Engineer: The target is a LuxR family transcriptional regulator from Bacillota.

Target sequence: MYVARQISHEKRAGYLFDNLLSHLILTKCVNLMTLPAALGLSPREVDVLRLVGEGFSNEEIGEKLYLSSGTVRNYVSVLLEKLTLRDRTQLAIFYNKHF

Starting binder sequence: SMTIEEMYKRMLELLAELMELQFKLYYEFGVSPEKIRELNKDLIEAAKNGTSKEMIKAMEKTIEKYKKAMQ

Modelled complex:
Amino acid sequence: MYVARQISHEKRAGYLFDNLLSHLILTKCVNLMTLPAALGLSPREVDVLRLVGEGFSNEEIGEKLYLSSGTVRNYVSVLLEKLTLRDRTQLAIFYNKHF
Amino acid sequence: SMTIEEMYKRMLELLAELMELQFKLYYEFGVSPEKIRELNKDLIEAAKNGTSKEMIKAMEKTIEKYKKAMQ
Repeated sequence: MYVARQISHEKRAGYLFDNLLSHLILTKCVNLMTLPAALGLSPREVDVLRLVGEGFSNEEIGEKLYLSSGTVRNYVSVLLEKLTLRDRTQLAIFYNKHF
Repeated sequence: SMTIEEMYKRMLELLAELMELQFKLYYEFGVSPEKIRELNKDLIEAAKNGTSKEMIKAMEKTIEKYKKAMQ
């Protein structure tokens, strides 16, 4: 393909897609897909963590995930323990820093 | 709200479009590397310091800046 050959040639000849930009974007992509498992989080725990990080209340999270607010509270407690975090605010900060 | 998988897939789609359009800016429209770097400024900041959602929004905005630069 002409376009694909031109991109490959110019990467060697001096023009490259911004290496810093691509590195930053790809690192975020890899982290999104690998970090939950590395932290030992189940898919449901990740859903709760995400919605806490997005600023939803336990009641709102329960509505979105079809869980009672008490069940959501239990998931939040498990997340705090697994991630060694003090409180819900730290949980939200953690999500937004790493995801 | 987007799930983590949805954000991952969206970022890959936007990255591919950014790469294609940046190539066109340089080779087809003759936009200088310095100007392309300027168009990327906000996206680089969002990629360093923003959430994934903020980065996706910045990627979308940068694509629109590229398209305007092709007019």

Analyst: Every structure and binding outcome here is computed rather than measured.

Engineer: The first step puts tyrosine in place of both Ser52 and Met55, in the binder's third helix. Ser52 hydrogen-bonds to target Phe99, and Met55 rests on target Ile25 and Lys28. What happens to binding strength?

Analyst: Predicted strength falls sharply. No reliable pose emerges, so I can only infer that two rings crowd this patch. The starting design remains our baseline, the best so far.

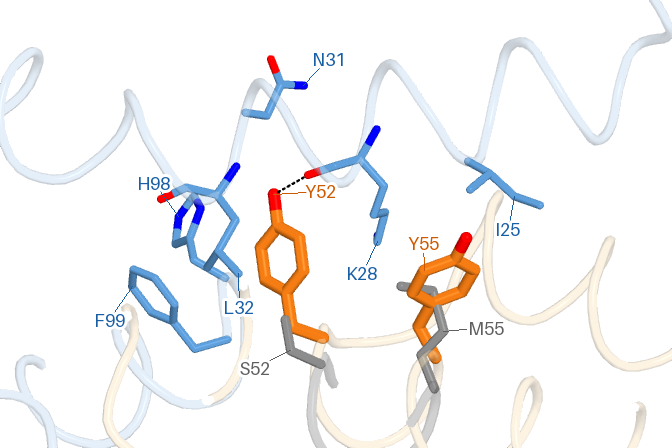
Tyrosine in place of Ser52 and Met55 near target Ile25, Lys28 and Phe99, with old side chains gray, new ones orange and target residues blue. Only one of the repeated predictions is pictured each time, with dashes for its possible hydrogen bonds; the discussion ignores those that don't recur across predictions.

Engineer: Take methionine in place of both Tyr8 and Leu43. Tyr8, in the first helix, lies against target Cys29 and Met33; Leu43, in the second, meets target Leu21. Which binds more tightly, variant or baseline?

Analyst: The baseline, in the predictions. Both methionines keep those partners while nearby contacts rearrange. Flexible chains may fit less snugly than the ring and branched chain they replace.

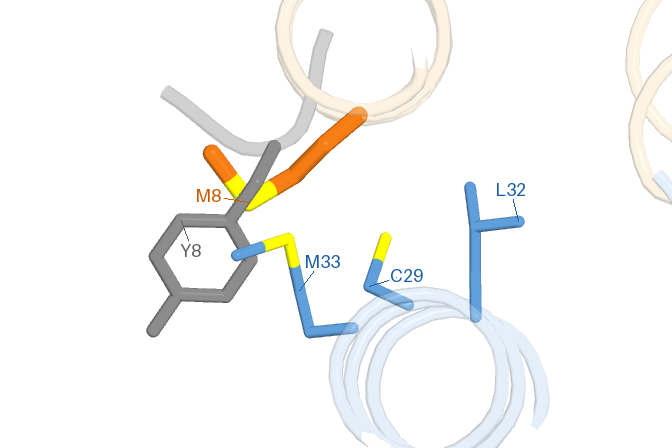
Methionine in place of Tyr8, beside target Cys29, Leu32 and Met33.

Engineer: Would binding suffer with asparagine in place of Ser1 and lysine in place of Tyr26? The N-terminal serine hydrogen-bonds to target Arg50 and Glu54, and Tyr26, in the first helix, touches target Tyr15.

Analyst: No, it is predicted to hold about steady, and the baseline stays. Asn1 leans on target Glu54 without the hydrogen bonds, and Lys26 still reaches target Tyr15. Neither those bonds nor the old ring seems essential.

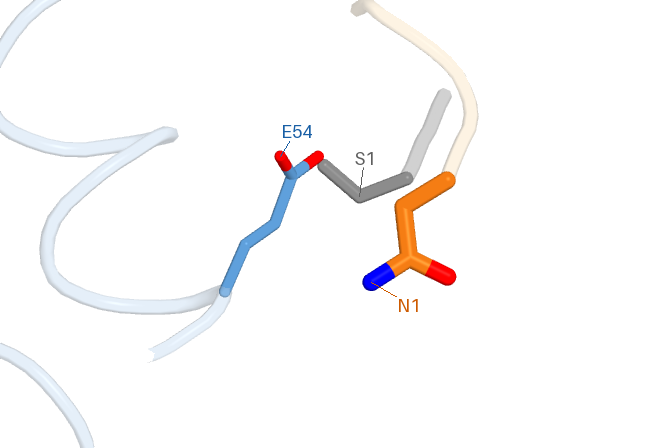
Asparagine in place of Ser1 near target Glu54, with the old binder overlaid on the new pose.

Engineer: Consider phenylalanine in place of Gln22 and tryptophan in place of Phe23, both in the first helix. Gln22 hydrogen-bonds to target Tyr15 and touches target Phe17; Phe23 grazes target Ile7. Keep or drop?

Analyst: Drop it; predicted binding suffers. The binder's placement becomes uncertain. The lost hydrogen bond or the extra bulk could be responsible.

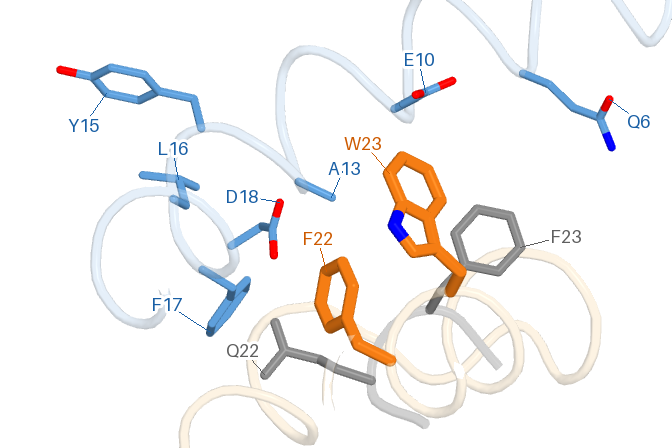
Phenylalanine in place of Gln22 and tryptophan in place of Phe23, near target Tyr15 and Phe17.

Engineer: How does affinity respond to methionine in place of Asn40 and glutamate in place of Lys53? Asn40, in the second helix, contacts target Leu21; Lys53, in the third, brushes target Glu54.

Analyst: Computed affinity drops steeply, with no trustworthy pose. An acid near the target's glutamate could be repelled, but the methionine may share the blame.

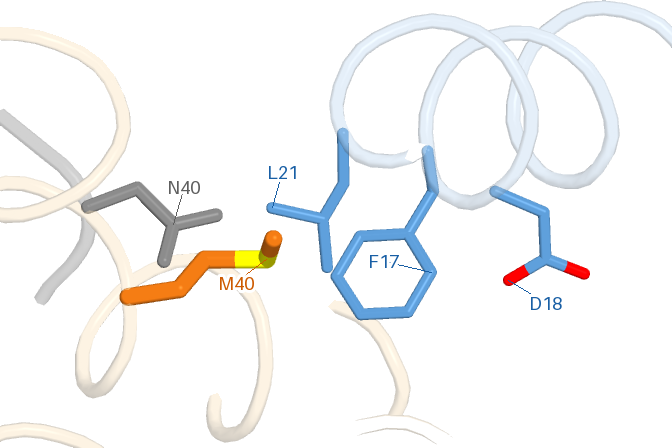
Methionine in place of Asn40, near target Phe17, Asp18 and Leu21.

Engineer: Now phenylalanine in place of Ile4 and arginine in place of Leu43. Ile4, early in the first helix, nestles among target Leu32, Val46 and Phe99, while Leu43 touches target Leu21. What is the impact?

Analyst: A large decrease in predicted binding, and the complex has no dependable arrangement. The ring may be too big for its niche, or the charge may suit a nonpolar neighbour poorly.

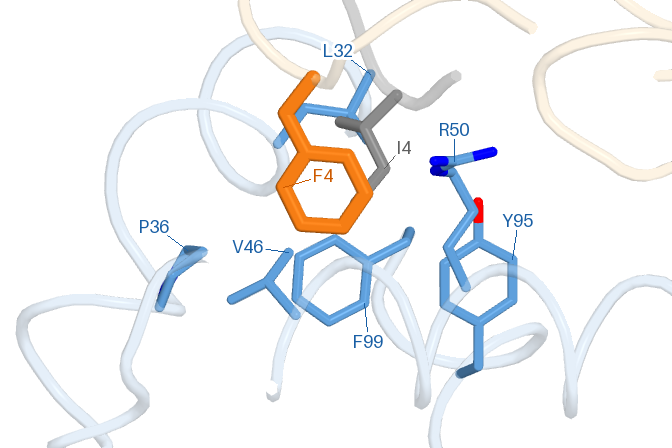
Phenylalanine in place of Ile4, among target Leu32, Val46 and Phe99.

Engineer: Compare the baseline with proline in place of Met2 and valine in place of Ile44. Met2, in the opening loop, skims target Arg50 and Glu54; Ile44, in the second helix, sits against target Leu21.

Analyst: The baseline is expected to bind more tightly. Pro2 only skims target Arg50, and Val44 hardly reaches target Leu21 and Leu24. The shorter side chain plausibly loosens the packing, though proline may matter too.

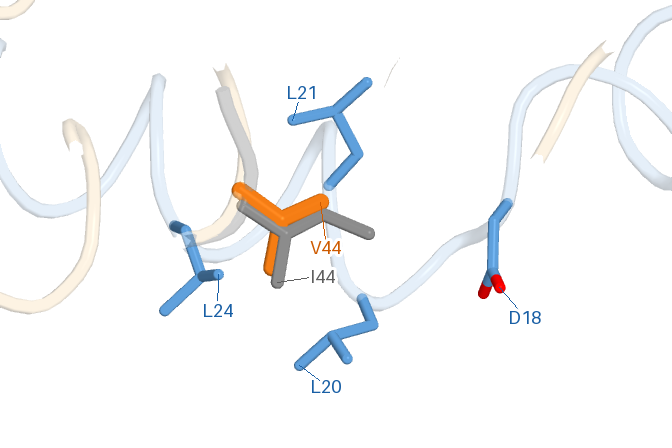
Valine in place of Ile44, near target Leu21 and Leu24.

Engineer: Would leucine in place of Met7 and methionine in place of Ile36 hurt? Met7, in the first helix, presses on target Leu32; Ile36, in the second, has faint contact with target Tyr15.

Analyst: Yes, modelled binding suffers. Leu7 just brushes target Leu32 and Tyr95, and Met36 finds no lasting partner. Position 7 may need methionine's reach.

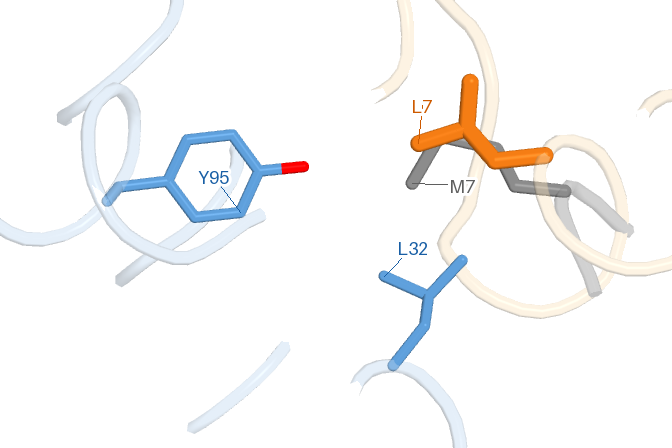
Leucine in place of Met7, near target Leu32 and Tyr95.

Engineer: Next is valine in place of Tyr26 and leucine in place of Ser52. The tyrosine touches target Tyr15, and the serine hydrogen-bonds to the backbone of target Phe99. Would you keep it?

Analyst: Keep it; predicted binding improves greatly, making this the baseline. Val26 has no stable target contact, but Leu52 packs against target Leu32 and Phe99 while retaining a backbone hydrogen bond. The pose shifts, and binder Tyr8 bonds to the backbone of target Leu32. Leucine probably fills nonpolar space that the earlier tyrosine might have overfilled, though neither swap is tested alone.

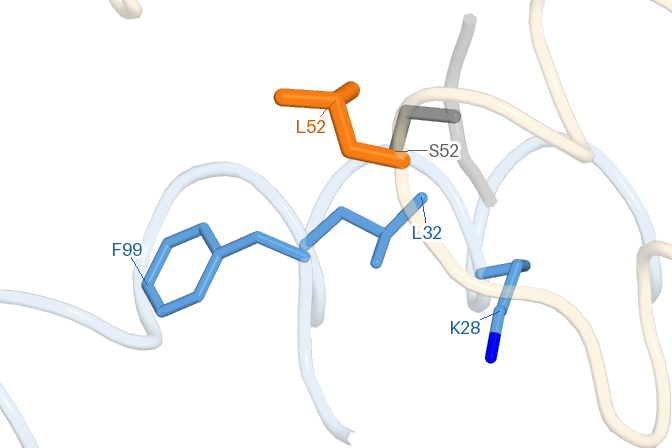
Leucine in place of Ser52, beside target Lys28, Leu32 and Phe99.

Engineer: Evaluate threonine in place of Ser1 and serine in place of Met55. Ser1 bonds to target Arg50 and Glu54, and Met55 now spans target Ile25, Lys28 and Leu32.

Analyst: Predicted affinity decreases greatly. Thr1 preserves both bonds, whereas Ser55 reaches only target Lys28, and the pose moves. Losing methionine's nonpolar coverage looks the likelier cause.

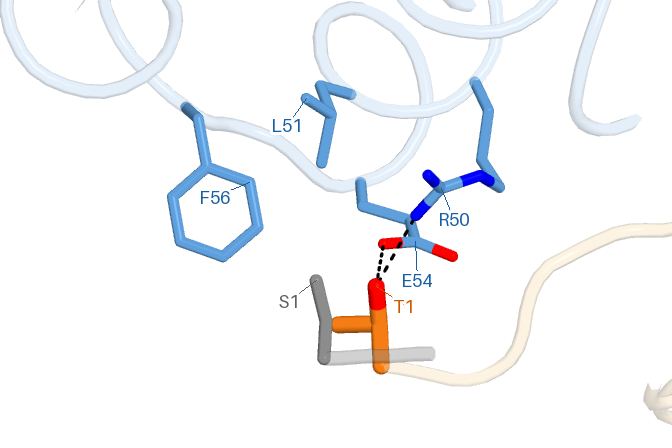
Threonine in place of Ser1, near target Arg50, Glu54 and Phe56.

Engineer: What do arginine in place of Tyr8 and lysine in place of Arg37 do? Tyr8 contacts target Leu32 and Met33, with that backbone bond to Leu32. Arg37, in the second helix, lies on target Phe17.

Analyst: They lower predicted binding strength. Arg8 touches target Met33 and bonds to its backbone but gives up Leu32, and Lys37 loses steady contact. Both swaps shed packing, so either could contribute.

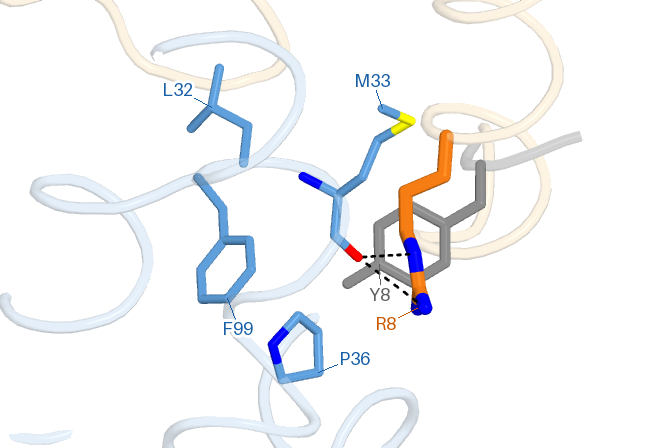
Arginine in place of Tyr8, near target Leu32 and Met33.

Engineer: Take tyrosine in place of Leu12 and lysine in place of Ala47. Leu12, in the first helix, meets target Met33; Ala47, in the second, sits against target Leu24 and Lys28. Which version binds more tightly?

Analyst: The baseline, by a wide predicted margin. The variant has no convincing pose. A long, positive side chain beside the target's lysine could clash or be repelled, and the tyrosine adds bulk too.

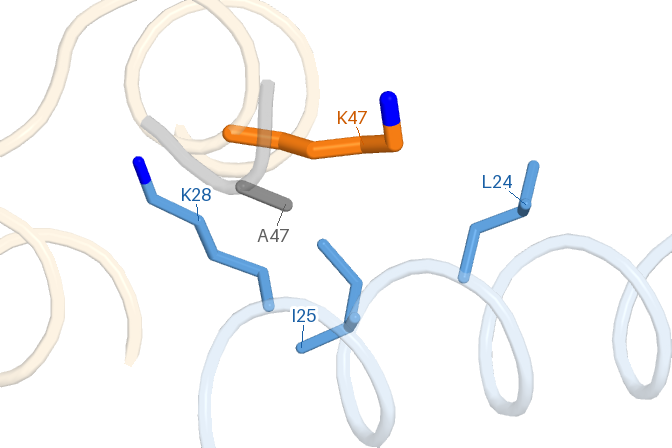
Lysine in place of Ala47, near target Leu24, Ile25 and Lys28.

Engineer: Would binding suffer with arginine in place of Leu18 and serine in place of Thr51? Leu18, in the first helix, now has no consistent target partner. Thr51, in the loop before the third helix, touches target His98 and Phe99 and bonds to the latter's backbone.

Analyst: No, predicted binding improves, and this becomes the baseline. Arg18 forms a salt bridge with target Asp18 and a hydrogen bond to target Ser22. Ser51 keeps only the packing on target Phe99. The pose shifts, bringing binder Ile4 onto target Met33 and binder Met7 onto target Phe99. The new charge pair is a plausible explanation, although the serine may help.

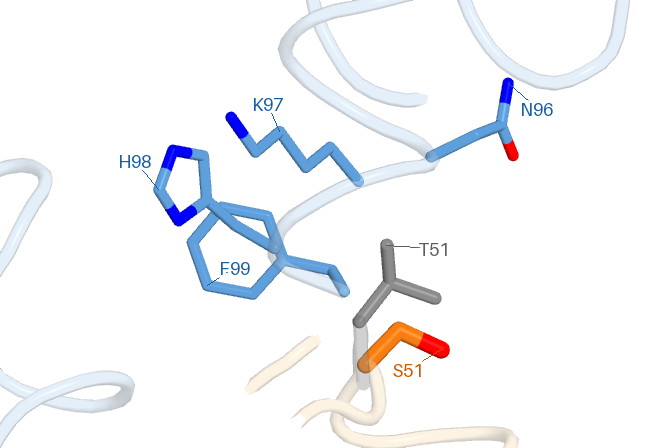
Serine in place of Thr51, beside target His98 and Phe99.

Engineer: Keep or drop asparagine in place of Leu15 with valine in place of Ala47? Leu15, in the first helix, lies against target Ser22, Ile25 and Leu26. Ala47's backbone hydrogen-bonds to target Lys28.

Analyst: Keep it as the new baseline; computed binding improves. Asn15 hydrogen-bonds to target Ser22 and still touches target Ile25. Val47 retains the backbone bond and packs on target Leu24 and Ile25. Each seems matched to its neighbours, an amide to a hydroxyl and a compact nonpolar group to hydrocarbon, so the credit can't be divided.

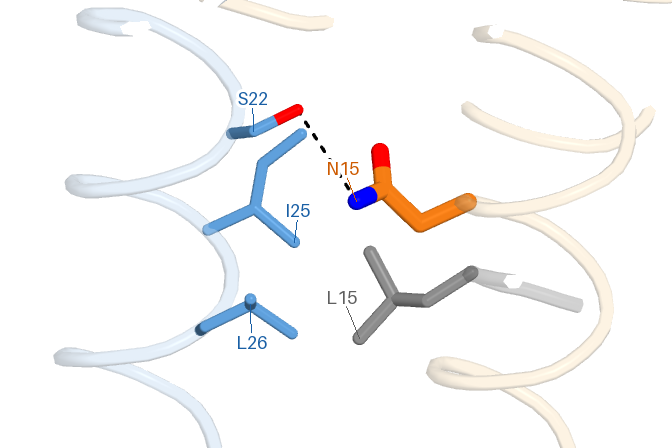
Asparagine in place of Leu15, near target Ser22, Ile25 and Leu26.

Engineer: How does affinity change with arginine in place of Tyr8 and leucine in place of Met59? Tyr8 now covers target Cys29, Val30 and Met33, and Met59, in the third helix, rests on target Ile25.

Analyst: Predicted affinity falls a long way. Arg8 loses target Val30, and Leu59 scarcely reaches target Ile25. Both probably thin the nonpolar packing. Arginine at position 8 again accompanies a loss, though never alone.

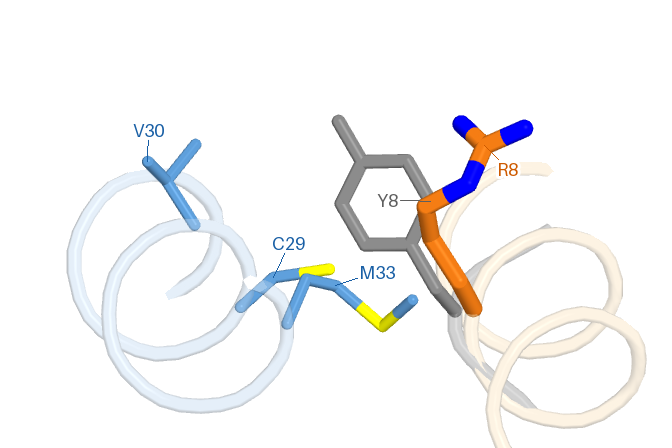
Arginine in place of Tyr8, beside target Cys29, Val30 and Met33.

Engineer: What is the impact of glutamate in place of Ile4 and tyrosine in place of Glu28? Ile4 contacts target Met33 and Phe99; binder Glu28, in the first helix, has no regular target contact.

Analyst: Modelled binding weakens greatly. Glu4 gains a salt bridge with target Arg50 and a hydrogen bond to target Tyr95, but leaves target Met33. Binder Ser1 loses its bond to Arg50, and Tyr28 finds no partner. The new polar bonds may not repay the cost of stripping water from a charge and disturbing the packing.

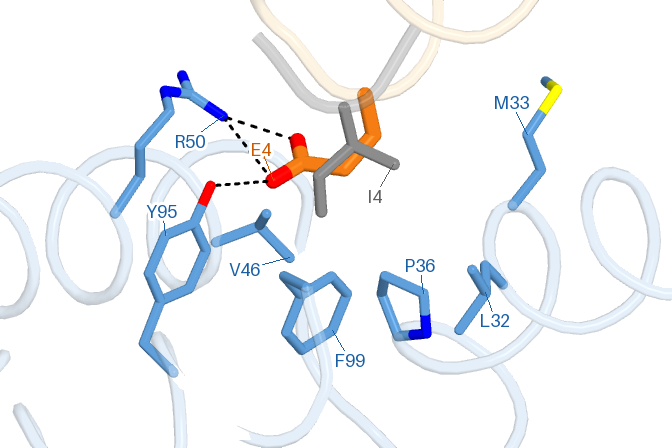
Glutamate in place of Ile4, near target Met33, Arg50, Tyr95 and Phe99.

Engineer: Compare the baseline with alanine in place of both Tyr8 and Leu52. Tyr8 covers target Cys29, Val30 and Met33. Leu52 packs on target Leu32 and Phe99, with a backbone bond to target His98.

Analyst: The baseline is predicted to bind far more tightly. Ala8 retains only target Met33. Ala52 keeps target Leu32 and bonds to the backbone of Phe99, but no longer packs on it. Methyl groups are probably too small to cover these surfaces.

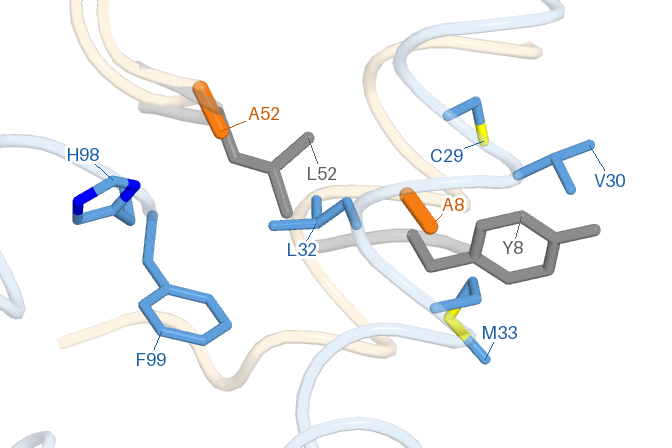
Alanine in place of Leu52 and Tyr8, near target Cys29, Leu32, Met33 and Phe99.

Engineer: Would valine in place of Ile44 and aspartate in place of Ser51 harm binding? Ile44 now only grazes target Leu21, while Ser51 touches target His98 and Phe99.

Analyst: Yes, predicted binding suffers badly. Val44 grazes target Leu21 as before. Asp51 keeps only target Phe99, binder Met7 and Leu52 stop packing on that residue, and Leu52 loses its bond to target His98. The acid may unsettle the grip on the target's C-terminal end, though valine also featured in an earlier loss.

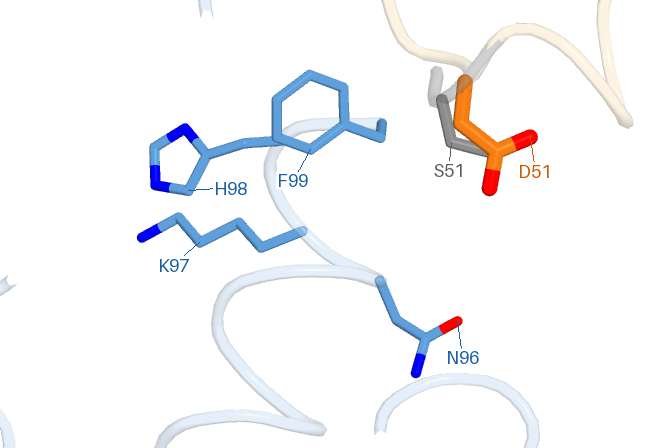
Aspartate in place of Ser51, near target His98 and Phe99.

Engineer: Which design comes out best overall?

Analyst: The one carrying asparagine in place of Leu15, arginine in place of Leu18, valine in place of Tyr26, valine in place of Ala47, serine in place of Thr51 and leucine in place of Ser52. It is predicted to bind far better than the start, with a confidently modelled interface.

Final binder sequence: SMTIEEMYKRMLELNAERMELQFKLVYEFGVSPEKIRELNKDLIEAVKNGSLKEMIKAMEKTIEKYKKAMQ

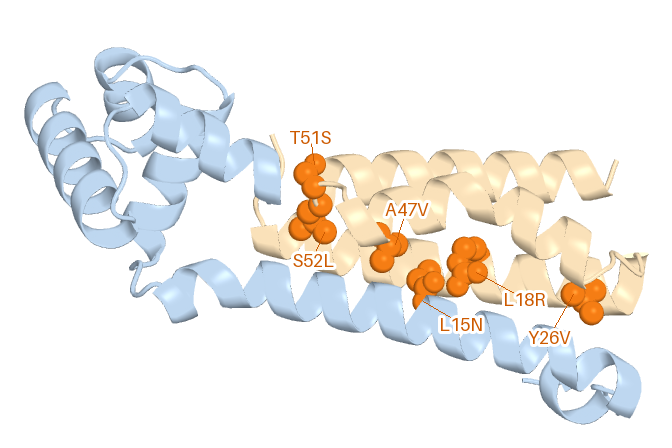
The final complex, with the target pale blue, the binder pale orange and side chains that differ from the start as orange spheres.

Engineer: So what does this target want from a binder?

Analyst: The predictions favor close nonpolar packing along the target helix from Leu21 to Met33 and around its terminal Phe99, with the caveat that every swap comes paired. Binder Ile4, Met7 and Leu52 gather around that phenylalanine, with a small, uncharged Ser51 alongside. Binder Tyr8 spreads its ring over target Cys29, Val30 and Met33. Compact Val47 and the long side chains of Met55 and Met59 cover target Leu24, Ile25 and Lys28 between them.

Polar groups are favored where they have partners: binder Arg18 with target Asp18, and both binder Arg18 and Asn15 with target Ser22. Binder positions 1 and 26 look more tolerant.

The predictions argue against shrinking the binder's side chains at 8, 52, 55 and 59, adding rings at 4, 52 and 55, and placing charges at 4, 8, 47 and 51. Even a new salt bridge may not pay if it disrupts the nonpolar packing.